# Reading a minibinder interface, side chain by side chain

Our target is a Mesorhizobium protein annotated as a predicted DNA-binding protein with a ribbon-helix-helix domain: MSLVEKRSVTIRGHRTSYSLEKPFYDDLLAIATERGIALAALVAEVDETRPREANLSSALRLHVLEWAKQRTKNRGGRAMYGLIGRMIAQPGKRDELISIMTESSDAMPGCLSYVIATDPADDNAIWITEVWDNETSHKASLSLAAVQAAIARARPLIAGFDNRTETRPVSGYGLPGKP

Our starting binder has 71 residues: SMFDALMLQVFASPEGHELFDAYPRGQARRILDFLERSYRDFVENANGDQAEIAAARRASIEENRRRFRRR

Let's begin with the site. The binder's first helix lies between target strands carrying Met87, Phe161 and Arg164 and target helices carrying Met101 and Ile151. Its third helix reaches the target's Lys139 and Arg164. Throughout, residues numbered above 71 belong to the target, and the others to the binder.

The structures here are computed, and so is every effect on binding; nothing is measured. We compare each variant with the current lead, the best design so far.

## The first helix and its surroundings

Upon Gln9Leu and Ala46Gly, the complex is predicted to form about as readily. Leucine rests against the target's Ile151 and Arg155, as glutamine does, and loop position 46 makes no lasting contact either way. We keep the starting design.

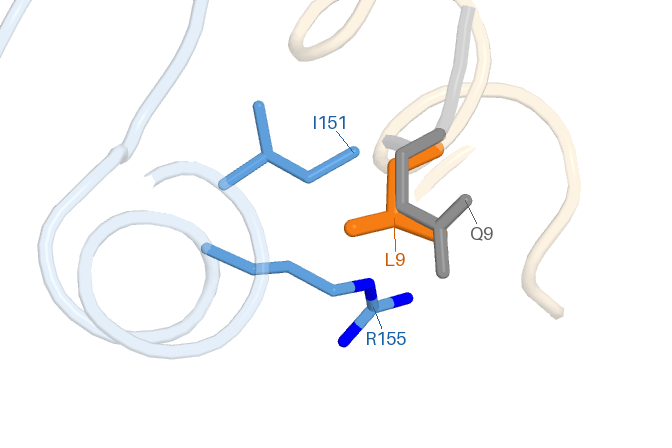
Gln9Leu beside target Ile151 and Arg155, with the old side chain gray, the new one orange and target residues blue. Dashes in these pictures mark polar contacts in a single prediction; some don't hold up in repeat predictions, and the text doesn't count them.

With Met7Lys, the binder is expected to bind far more tightly. Methionine touches the target's Phe161 and Arg164, whereas lysine keeps only Phe161. Elsewhere, binder Leu6 trades Ala154 for Met87 and Met101, Asn45 reaches Ala140, and Ala5 and Tyr23 give up some packing. Perhaps the helix settles better into its hydrophobic site, though that is an inference. This variant becomes the current lead.

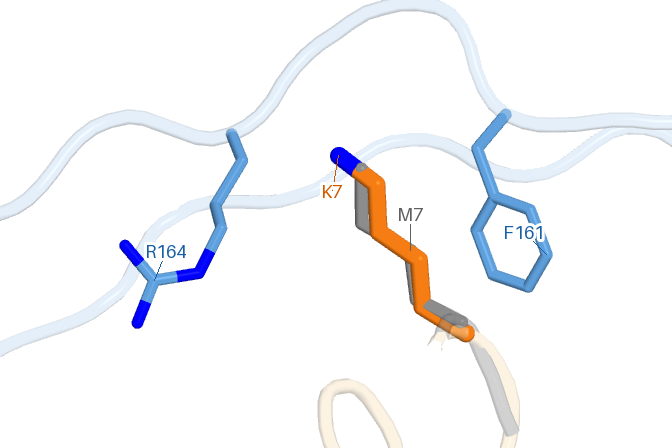
Met7Lys beside target Phe161 and Arg164.

A quick look at Lys7Glu with Ala46Asn: the pair seems to hurt predicted binding badly. In the lead, Lys7 leans on the target's Phe161 and Ala46 grazes Ser143; the variant cannot be placed reliably. You might expect glutamate to suit nearby Arg164, but we see no such benefit, and we cannot separate the two substitutions.

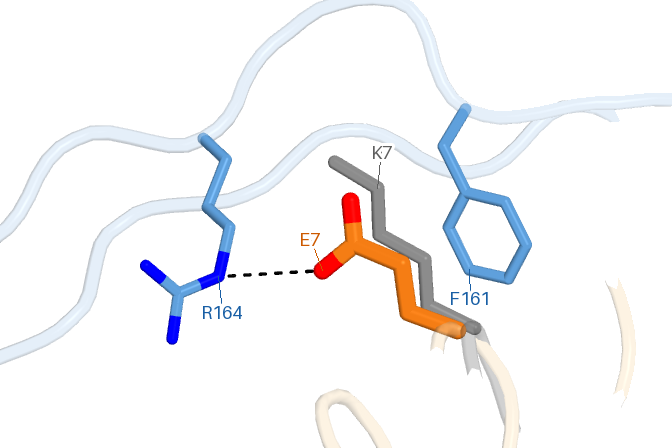
Lys7Glu beside target Phe161 and Arg164.

## Polar contacts around the site

Upon Phe34Ala and Gln50Arg, the modelled complex forms far less readily. The substitutions remove a ring lying against the target's Arg164 and a glutamine that hydrogen-bonds to the backbone of Ser143. No dependable arrangement emerges, and either loss could contribute.

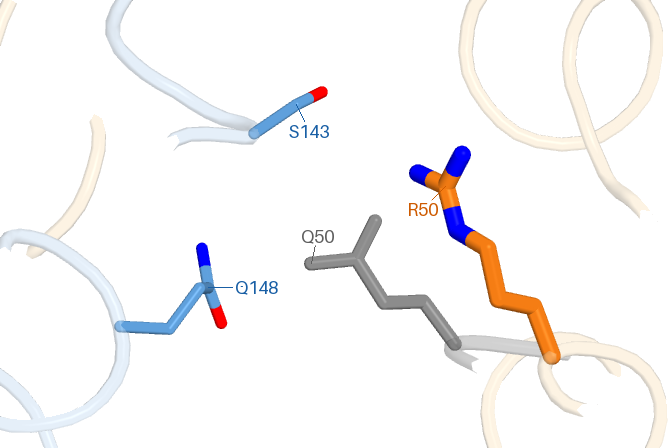
Gln50Arg beside target Ser143 and Gln148.

With Ser1Thr, we expect the binder to hold less tightly. Serine hydrogen-bonds to the target's Glu130 and, through its backbone, to His138 and Ser141. Threonine still bonds to Glu130 and Ser141 and nestles against Met108 and Trp132, but loses His138. Its extra methyl group may shift a closely fitted chain end. Ser1 stays.

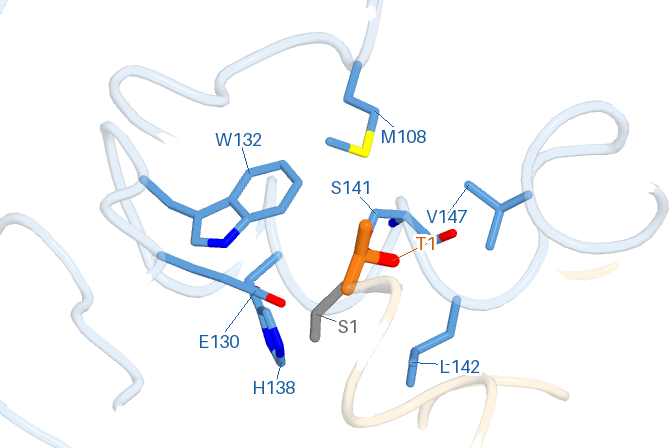
Ser1Thr among target Met108, Glu130, Trp132, His138 and Ser141.

Briefly, Asp4Glu: it seems to hurt predicted binding severely. Aspartate makes a hydrogen bond to the target's His138 and a salt bridge with Arg164; with glutamate, the binder's position becomes uncertain. The charge is unchanged, so the likely problem is reach: an extra methylene could carry the carboxylate past its partners.

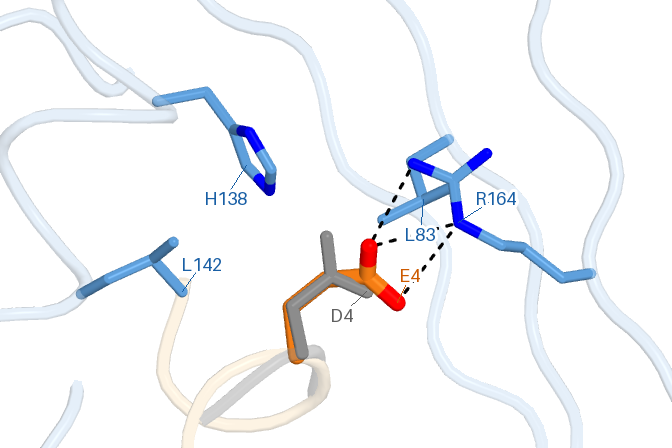
Asp4Glu among target Leu83, His138, Leu142 and Arg164.

## The patches at target Phe161 and Lys139

Upon Val10Ile and Asp41Ala, the complex is computed to form much less readily. In the lead, Val10 contacts the target's Ile158 and Phe161, and Asp41 lies against Lys139. Added bulk or a lost complementary charge could be responsible, but we have no trustworthy structure to help us decide.

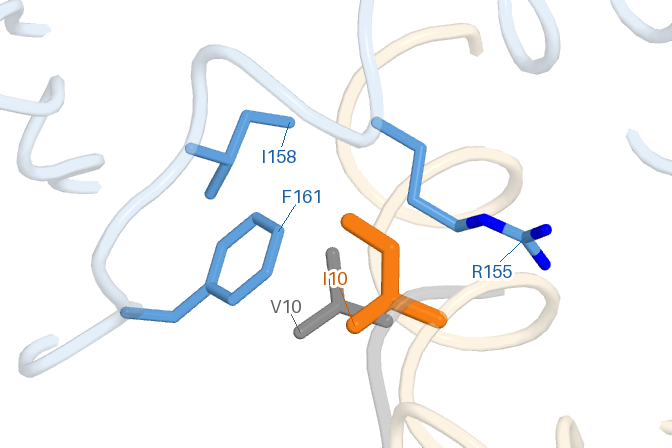
Val10Ile beside target Arg155, Ile158 and Phe161.

With Val10Thr and Asn45Phe, the binder is expected to bind more tightly. Threonine keeps the target's Phe161 but lets go of Ile158. Phenylalanine preserves the Ala140 contact and the backbone hydrogen bond to Ser143, while extending over Thr136 and Lys139. That broader coverage is a plausible explanation, although neither substitution is tested alone. Both join Lys7 in the current lead.

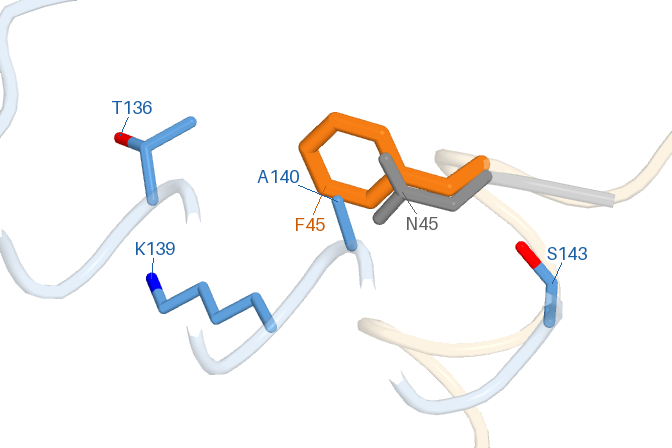
Asn45Phe among target Thr136, Lys139, Ala140 and Ser143.

## Along the target's helices

A quick look at Gln9His with Ser38Ala: the pair seems neutral for predicted binding. Histidine retains the target's Ile151, hydrogen-bonds to Gln148, and replaces packing against Arg155 with a backbone hydrogen bond. Meanwhile, binder Arg57 loses its own bond to Gln148 and sits near the similarly charged Arg155. Position 38 only brushes Leu142, before and after. The lead is unchanged.

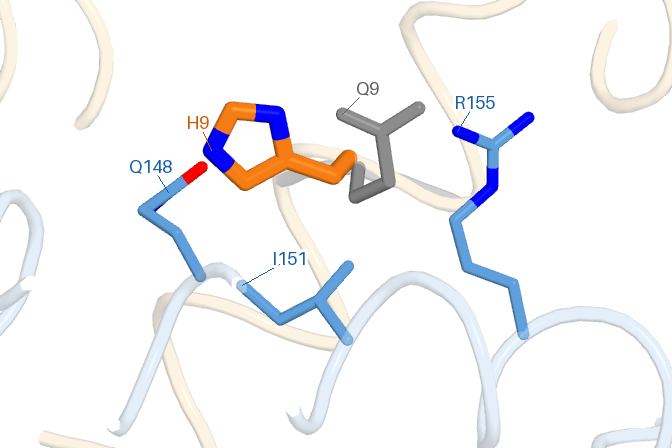
Gln9His beside target Gln148, Ile151 and Arg155.

Upon Gln9His alone, the modelled complex again forms about as readily. We see the same exchange at the target's Gln148, with His9 gaining the partner that Arg57 loses. A new hydrogen bond probably buys little when it displaces another, and Gln9 stays.

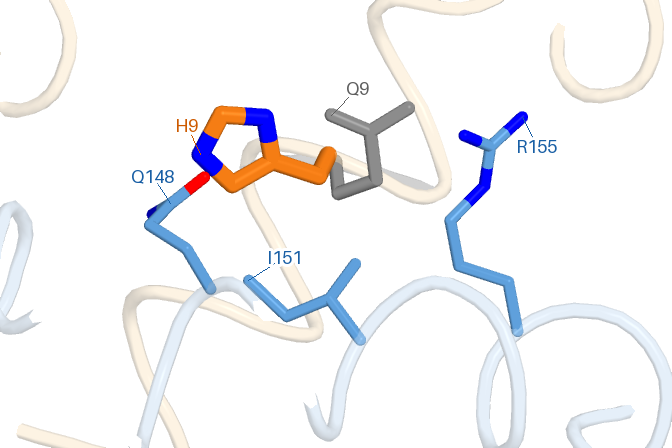
Gln9His as a single substitution, with target Gln148, Ile151 and Arg155.

With Ser38Ala and Glu44Ala, predicted binding is far weaker. The binder finds no convincing placement, yet in the lead Ser38 hardly meets the target and Glu44 has no persistent partner there. The contacts don't explain this. Since Ser38Ala is tolerated alongside Gln9His, suspicion falls on Glu44Ala or the combination.

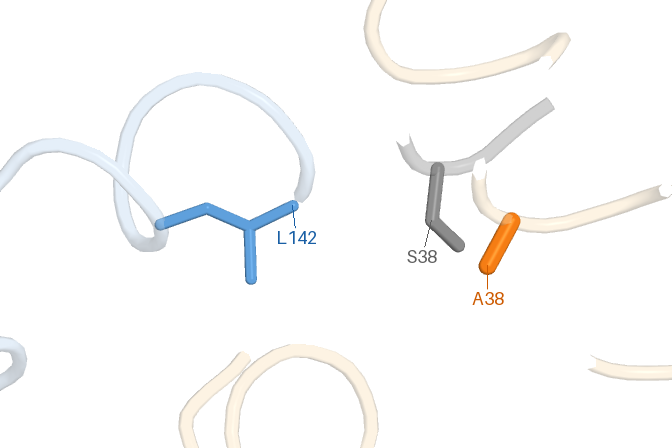
Ser38Ala beside target Leu142.

## The hydrophobic pocket and the periphery

Briefly, Phe3Leu with Leu6Ile: this seems to hurt modelled binding. The smaller Leu3 keeps the target's Leu83, Gly85, Met87 and Phe161 but loses Arg86, Ile128 and Arg164. Isoleucine, branching closer to the backbone, loses Met101. Both replacements are hydrophobic, so size and shape probably matter, though we cannot divide the blame. Neither is kept.

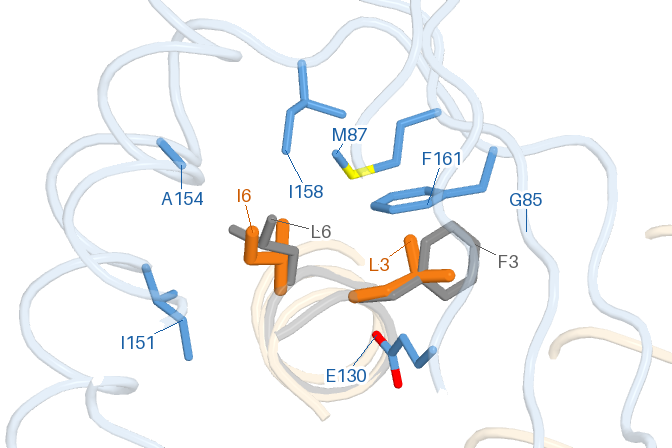
Phe3Leu and Leu6Ile among target Gly85, Met87, Ile151, Ile158 and Phe161.

Upon Ile53Ser, the complex is predicted to form about as readily. This fourth-helix isoleucine only skims the target's Gln148, and serine makes no consistent contact, so there is apparently little to lose. The lead stands.

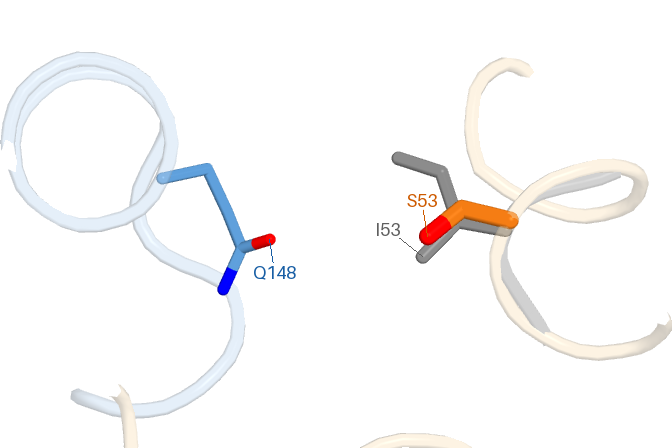
Ile53Ser beside target Gln148.

With Phe3Tyr, the binder is expected to bind about as tightly. Tyrosine preserves the ring's packing and adds hydrogen bonds to the target's backbone at Arg86 and Asp162. Those bonds may simply repay the cost of taking a hydroxyl out of water. We keep Phe3.

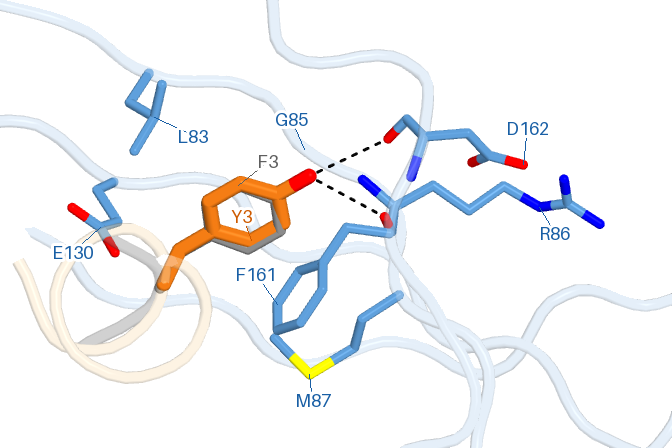
Phe3Tyr among target Leu83, Arg86, Met87, Phe161 and Asp162.

## The third helix's aromatic rings

A quick look at Phe34Ala alone: it seems to hurt predicted binding greatly. Alanine cannot reach the target's Arg164, and binder Phe3 also loses its backbone hydrogen bond to Tyr114. The ring may help position that arginine, which also meets Phe3 and Asp4. This loss could be enough to explain the earlier result with Gln50Arg.

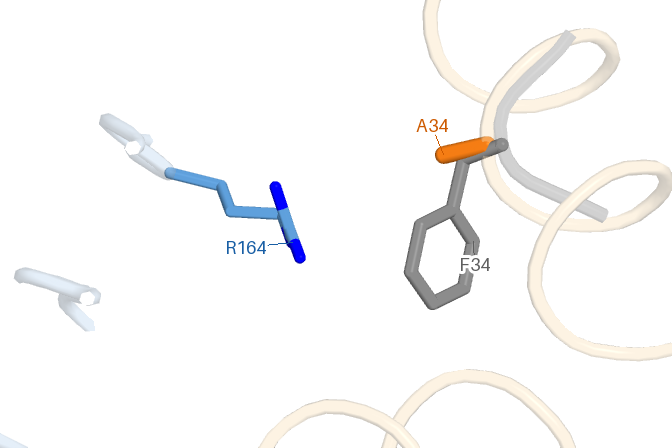
Phe34Ala beside target Arg164.

Upon Phe42Asn, the computed complex forms far less readily. Phenylalanine covers the target's Leu142 and Ser143, which the small, polar asparagine scarcely reaches. The likely cost is lost nonpolar packing, and Phe42 stays.

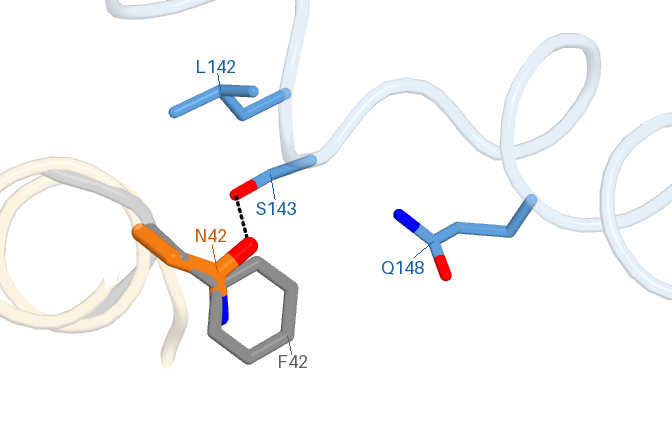
Phe42Asn beside target Leu142, Ser143 and Gln148.

## The whole interface

Our best design carries Met7Lys, Val10Thr and Asn45Phe, and is predicted to bind far better than the starting one: SMFDALKLQTFASPEGHELFDAYPRGQARRILDFLERSYRDFVEFANGDQAEIAAARRASIEENRRRFRRR

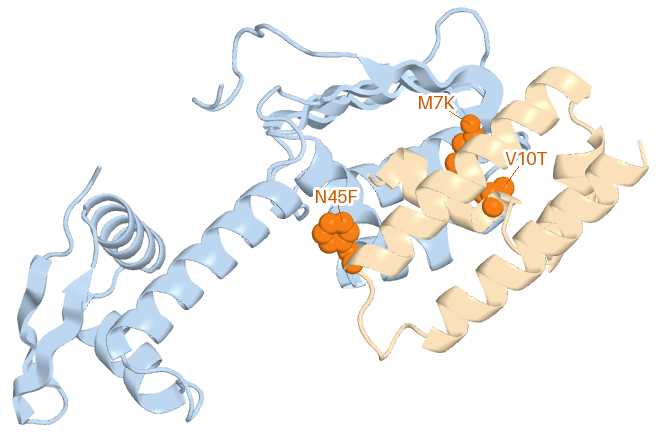
The final complex, with the target pale blue, the binder pale orange and the substituted side chains as orange spheres.

So what does this target want? The predictions favor an aromatic ring at binder position 3, either phenylalanine or tyrosine, against the target's strands, with leucine nearby at 6. They favor short polar side chains beside the target's His138: serine at 1 and aspartate at 4. Along the third helix, they favor phenylalanines at 34, against Arg164, and at 42, over Leu142. Lysine is preferred to methionine at 7, and threonine at 10 with phenylalanine at 45 is favored as a pair.

Positions 9 and 53 tolerate the replacements tried. Elsewhere, the predictions advise against enlarging Ser1 or Asp4 and against stripping away the aromatic rings. More tentatively, because the evidence comes from paired substitutions, they discourage glutamate at 7, isoleucine at 10, and alanine in place of Asp41 or Glu44.